# Reshaping a nanobody against a Bradyrhizobium MerR-type protein

A glutamate on a loop near the target's C-terminus stood out in this site, gripped by both the framework and CDR3 of the starting nanobody. The target was an HTH merR-type domain-containing protein from Bradyrhizobium, possibly just one domain of it. Every structure and binding outcome here was predicted, and none was measured.

Target sequence: MTDLLKDYAPRPQLAEQLGVSEKTLIRWELDGRGPPVTRVGRTPLYYIPSAMQWLRAQERAPDKAA

Starting nanobody: QVQLQESGGGLVQAGGSLRLSCAASGSISTRAIRGWYRQAPGKQRELVAHSLAAGTTNYADSVKGRFTISRDNAKNTVYLQMNSLKPEDTAVYYCNALDLSSGERPENYWGQGTQVTVSS

A model of the two together, with the target as the first chain:
Amino acid sequence: MTDLLKDYAPRPQLAEQLGVSEKTLIRWELDGRGPPVTRVGRTPLYYIPSAMQWLRAQERAPDKAA
Amino acid sequence: QVQLQESGGGLVQAGGSLRLSCAASGSISTRAIRGWYRQAPGKQRELVAHSLAAGTTNYADSVKGRFTISRDNAKNTVYLQMNSLKPEDTAVYYCNALDLSSGERPENYWGQGTQVTVSS
């Protein structure tokens, strides 16, 4: 079961989990925003812990709502 | 303008169970990332569980095996089933919805919170 890249997700998988299109992830990468991208060769991969840290930053504490 | 409403909190004996509910208004996408956070007095708010848009769930280590997040998209509601409760679970529990689907600005919603108190 061990995969050398088991903590990485390809773009389609991350897009599905975040509820966005792959085009959105591509645009975010080009704009210098969004989850961090790691390239193995020419293949874009997302390190899942870093993507989740980025996601947590989007959730932000509810200073304005609370 | 309550966009998310928690319910189901209360007082329970250690070892007991509670089920929290979080109903979202129709303006919040059923594809939003939904989560539960908690904050005990004097502590920072911490993630308890969240459910990603495609259904992958993640849990804080302190609740794994005891808590389960689930969704009912027909009701635009998420649940947190809390079993084997401990006094350390005492906190205000907040639900969260994060909608990234616009691709521009994240739309982030928080509930007002529901108190959970676990007595020994």

Numbering runs sequentially along each chain, without an antibody scheme. That glutamate was the target's Glu59. Elsewhere, the binder's CDR2 lay against target Gln17 and Met52, and its CDR3 reached target Arg27, Trp28 and Trp54. Each mutant carried swaps in the binder and was compared with the incumbent, the best design up to that point.

## 1. T56P + N108R

T56P + N108R scored far below the starting design. Binder Thr56 had hydrogen-bonded to target Gln17 through backbone and side chain, while binder Asn108 had bonded to the backbone of target Glu59. Proline lacks both an amide hydrogen and a hydroxyl, and arginine is much longer than asparagine. The mutant could not be placed reliably, and either swap may have been responsible.

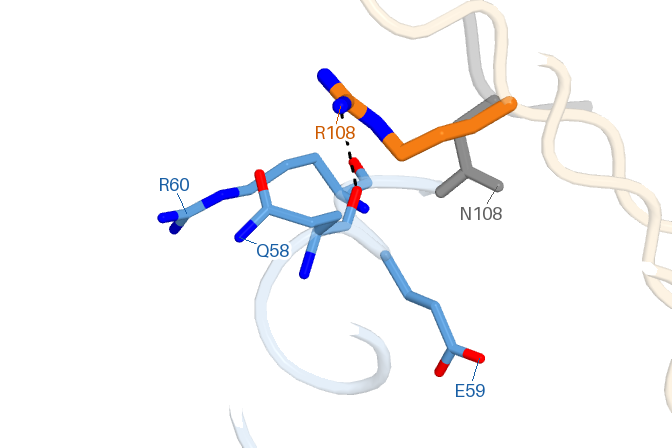
N108R beside target Gln58, Glu59 and Arg60, with the old side chain gray, the new one orange and target residues blue. In every panel, a dashed line is a polar contact in that particular model; only those that persist from model to model count as bonds in the text.

## 2. L52S

Predicted binding was reduced by L52S. This CDR2 leucine had rested against target Gln17 and Met52. Serine gained a hydrogen bond to Gln17 but lost the methionine, and binder Leu47 and Leu98 lost contact with target Arg56 and Glu59, respectively. The polar bond apparently could not replace the nonpolar packing.

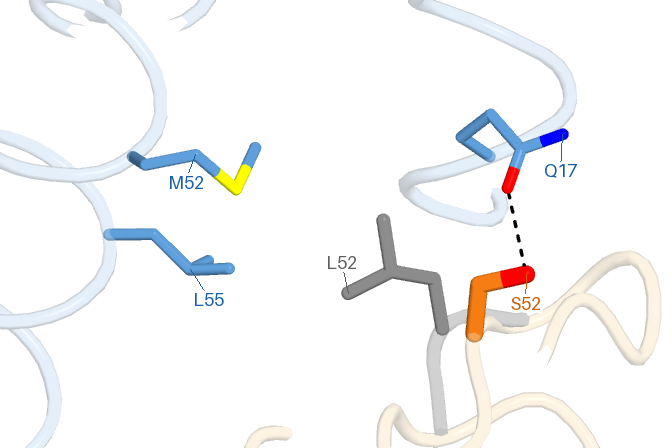
L52S with target Gln17, Met52 and Leu55.

## 3. G103S

G103S underperformed in silico. The backbone of binder Gly103, in CDR3, had hydrogen-bonded to target Arg27 and Trp28; with serine, its partners were Trp28 and Arg33. That exchange alone does not explain the decline, though the loop may need glycine's conformational freedom.

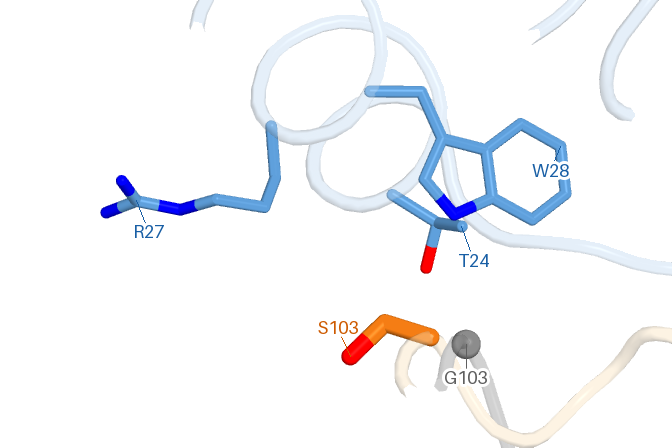
G103S with target Thr24, Arg27 and Trp28.

## 4. I33Y

The calculation strongly disfavored I33Y. Ile33 in CDR1 had nestled against target Leu18 and Leu55, and with tyrosine no dependable binding arrangement emerged. A large ring with a polar tip probably fitted this aliphatic patch poorly.

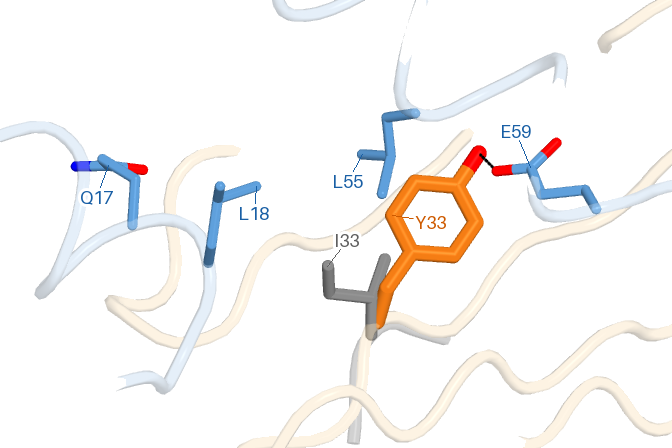
I33Y with target Gln17, Leu18, Leu55 and Glu59.

## 5. H50K + L52H

H50K + L52H was far less likely to bind, by the model. Binder His50 had touched target Leu55, and binder Leu52 had covered target Gln17 and Met52. The mutant's position was uncertain. Bringing a charge and a polar ring to a largely nonpolar surface may have been costly, but the effects could not be separated.

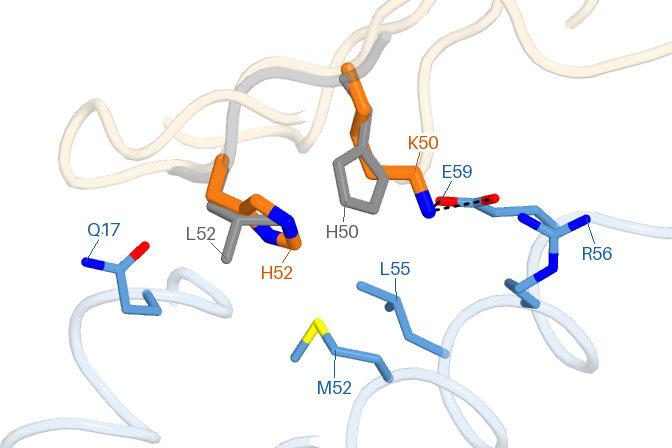
H50K + L52H with target Gln17, Met52, Leu55, Arg56 and Glu59.

## 6. L52M + G55M

L52M + G55M scored below the incumbent. The methionine replacing binder Leu52 reached target Leu14, Leu18, Ile48, Ala51, Met52 and Leu55. Binder Gly55 had only grazed target Gln17, whereas its replacement lay against Gln13, Gln17 and Ile48.

However, the nanobody shifted. Its Ile33 left target Leu18 and Leu55, and its Ala53 lost a backbone-to-backbone hydrogen bond with target Gln17. The new contacts seem to have displaced more useful ones.

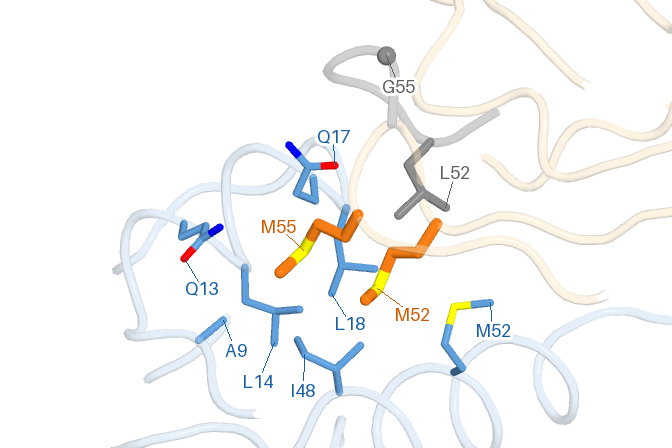
L52M + G55M with target Ala9, Gln13, Leu14, Gln17, Leu18, Ile48 and Met52.

## 7. T56Y

With T56Y, predicted binding was reduced. The CDR2 threonine had hydrogen-bonded to target Gln17, and the mutant gave no trustworthy complex to inspect. Tyrosine holds its hydroxyl much farther out and may have been too bulky here.

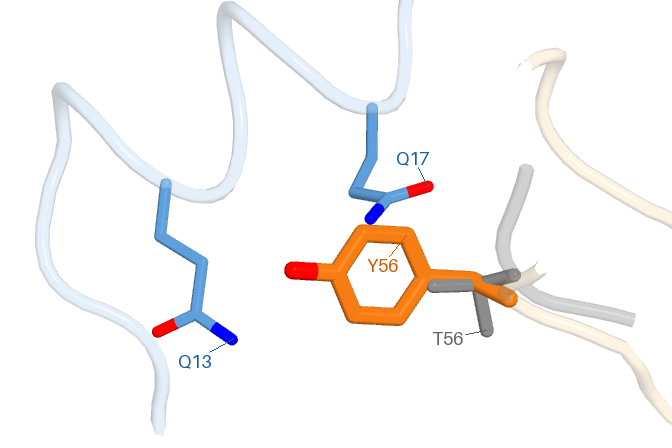
T56Y near target Gln13 and Gln17, with the mutant laid onto the earlier design's pose.

## 8. L52G + G103N

L52G + G103N underperformed by a wide margin in silico, and its placement was unresolved. It removed the binder side chain covering target Gln17 and Met52, and added one where the binder's backbone met target Arg27 and Trp28. Both positions had already fared poorly with serine, so both swaps may have contributed.

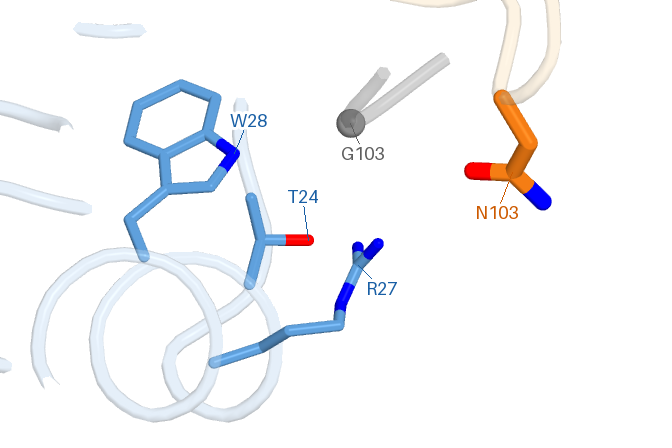
G103N near target Thr24, Arg27 and Trp28, with the mutant laid onto the earlier design's pose.

## 9. A53N + A54S

The calculation disfavored A53N + A54S. In CDR2, Asn53 kept alanine's backbone bond to target Gln17, added a hydrogen bond to the Glu16 backbone and touched Gly19. Ser54 kept alanine's contact with target Gln17 but lost Glu16, and binder Arg31 lost its own bond to the Glu16 backbone. The asparagine may merely have taken over that arginine's role, though neither swap was isolated.

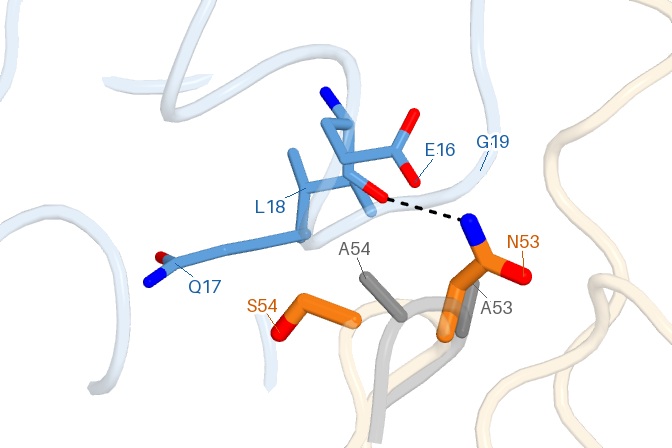
A53N + A54S with target Glu16, Gln17, Leu18 and Gly19.

## 10. N58H + P106F

N58H + P106F outperformed the starting design in silico and became the incumbent. Pro106 in CDR3 had only brushed target Gln58, but phenylalanine settled against Trp28, Trp54 and Gln58. Binder Asn58 had skimmed target Met52, and histidine made no consistent contact in this mutant. Binder His50 and Asn96 also gained contact with target Glu59.

An aromatic ring suits a pair of tryptophans, making Phe106 the likelier contributor, although it was never tested alone.

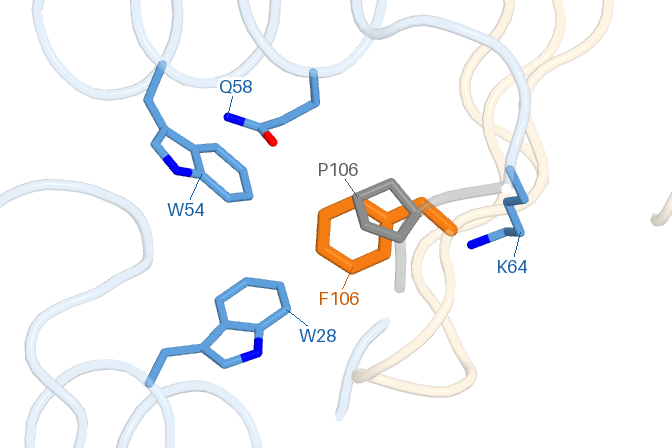
P106F with target Trp28, Trp54, Gln58 and Lys64.

## 11. I33V + S101V

I33V + S101V was less likely to bind than the new incumbent, by the model. One carbon shorter than isoleucine, binder Val33 kept target Leu55 but lost Leu18. Binder position 101 hardly reached target Gly19 and Val20 with either side chain. The lost leucine contact was the more plausible cause, though the swaps came together.

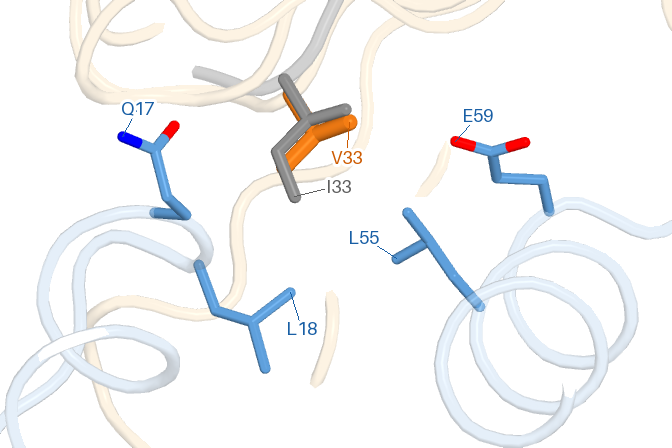
I33V with target Gln17, Leu18, Leu55 and Glu59.

## 12. A54D

Predicted binding was improved by A54D, which was carried forward. The CDR2 aspartate lay against target Glu16 and Gln17 as alanine had, while binder Thr56 lost a hydrogen bond to Gln17. These contacts do not explain the gain, particularly with an acid placed beside another acid.

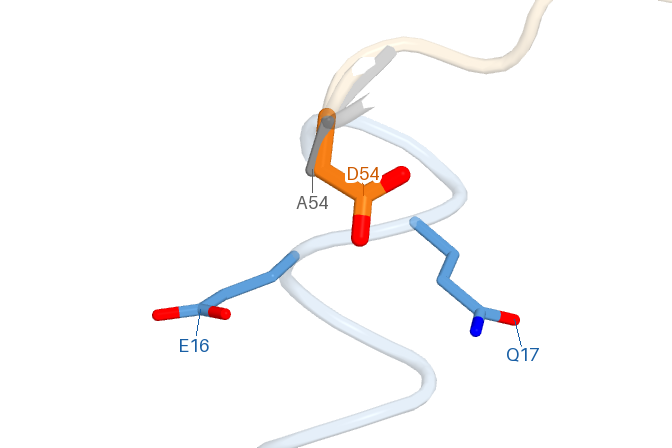
A54D with target Glu16 and Gln17.

## 13. D54S

D54S scored far below the incumbent. Serine still touched target Glu16 and Gln17. Binder Ala53 even gained contact with target Leu18, and binder Glu104 a backbone bond to target Arg33. Again the contacts offered no explanation; aspartate might support the shape of CDR2 better than serine or alanine.

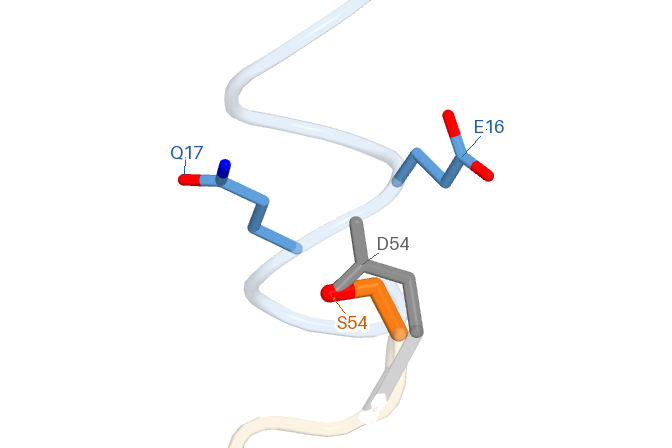
D54S with target Glu16 and Gln17.

## 14. S101D

S101D left predicted binding essentially unchanged and was not kept. Like serine, the CDR3 aspartate made only glancing contact with target Gly19 and Val20, so its charge presumably had little to act on.

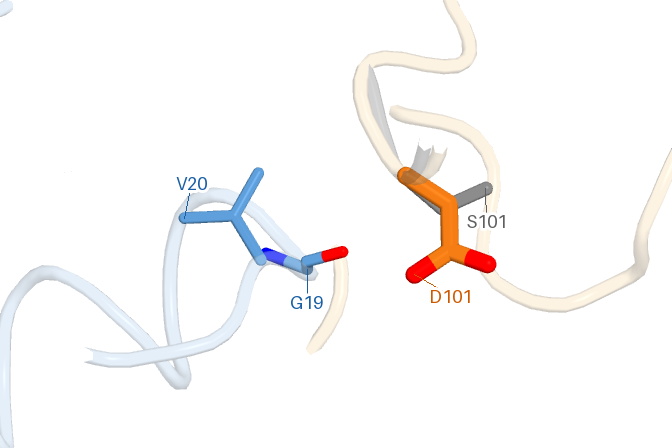
S101D with target Gly19 and Val20.

## 15. N108L

The calculation favored N108L, making this mutant the incumbent. The CDR3 leucine still lay against target Glu59 but gave up asparagine's hydrogen bond to its backbone. Binder Trp110 lost its bond to that backbone too, while binder Asn96 went from touching Glu59 to hydrogen-bonding with it. Leucine may suit the glutamate's nonpolar stem, leaving neighbors to satisfy the carboxylate.

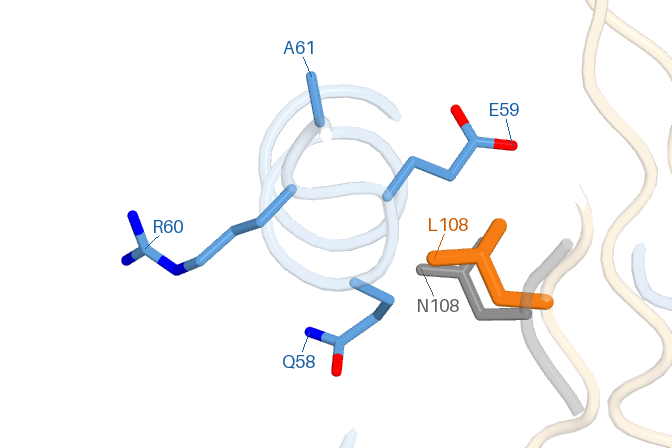
N108L with target Gln58, Glu59, Arg60 and Ala61.

## 16. E104D

E104D scored level with the incumbent and was not adopted. Binder Glu104 had formed a salt bridge with target Arg27 in the starting design, but by now scarcely touched Arg27 or Arg33. Aspartate formed salt bridges with both. Competition from water may explain why they brought no evident benefit.

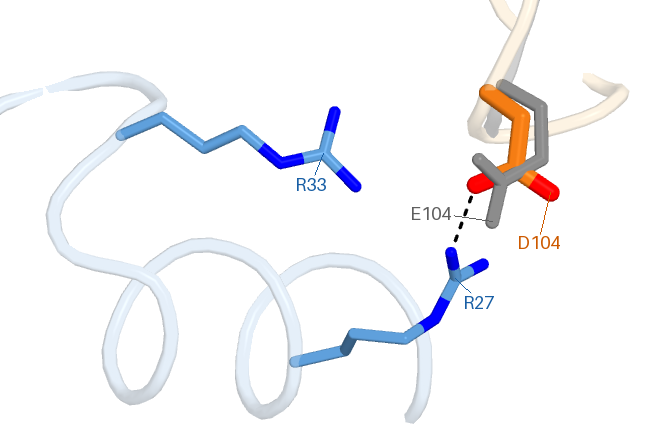
E104D with target Arg27 and Arg33.

## The resulting design

The best design carried A54D + N58H + P106F + N108L. It scored far above the start, and its interface was predicted with confidence.

Final nanobody: QVQLQESGGGLVQAGGSLRLSCAASGSISTRAIRGWYRQAPGKQRELVAHSLADGTTHYADSVKGRFTISRDNAKNTVYLQMNSLKPEDTAVYYCNALDLSSGERFELYWGQGTQVTVSS

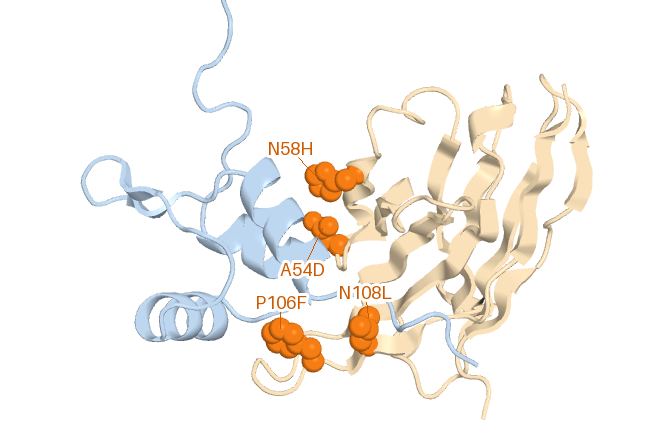
The whole final complex, with the target pale blue, the binder pale orange and side chains that differ from the start as orange spheres.

## What this target wants from a binder

The predictions favor medium-sized aliphatic side chains on the target's nonpolar helical surface: binder Ile33 against Leu18 and Leu55, and binder Leu52 against Gln17 and Met52. At target Trp28 and Trp54, the preferred design placed Leu100 and the aromatic Phe106. The latter arrived with binder His58, which touched target Met52 in the final model.

Around target Glu59, the favored arrangement combined hydrogen bonds from binder Tyr37, His50 and Asn96 with packing from Leu98, Leu108 and Trp110. Near target Glu16 and Gln17, the calculations preferred a binder with its Ala53 backbone bond intact, aspartate at 54 and threonine at 56. Glycine was preferred at binder position 103, beside target Trp28.

The predictions argue against shrinking or greatly enlarging binder Ile33, making position 52 small or polar, putting serine at 54, or adding bulk that shifts CDR2. A new charge at binder position 101 and extra salt bridges from 104 brought no predicted gain.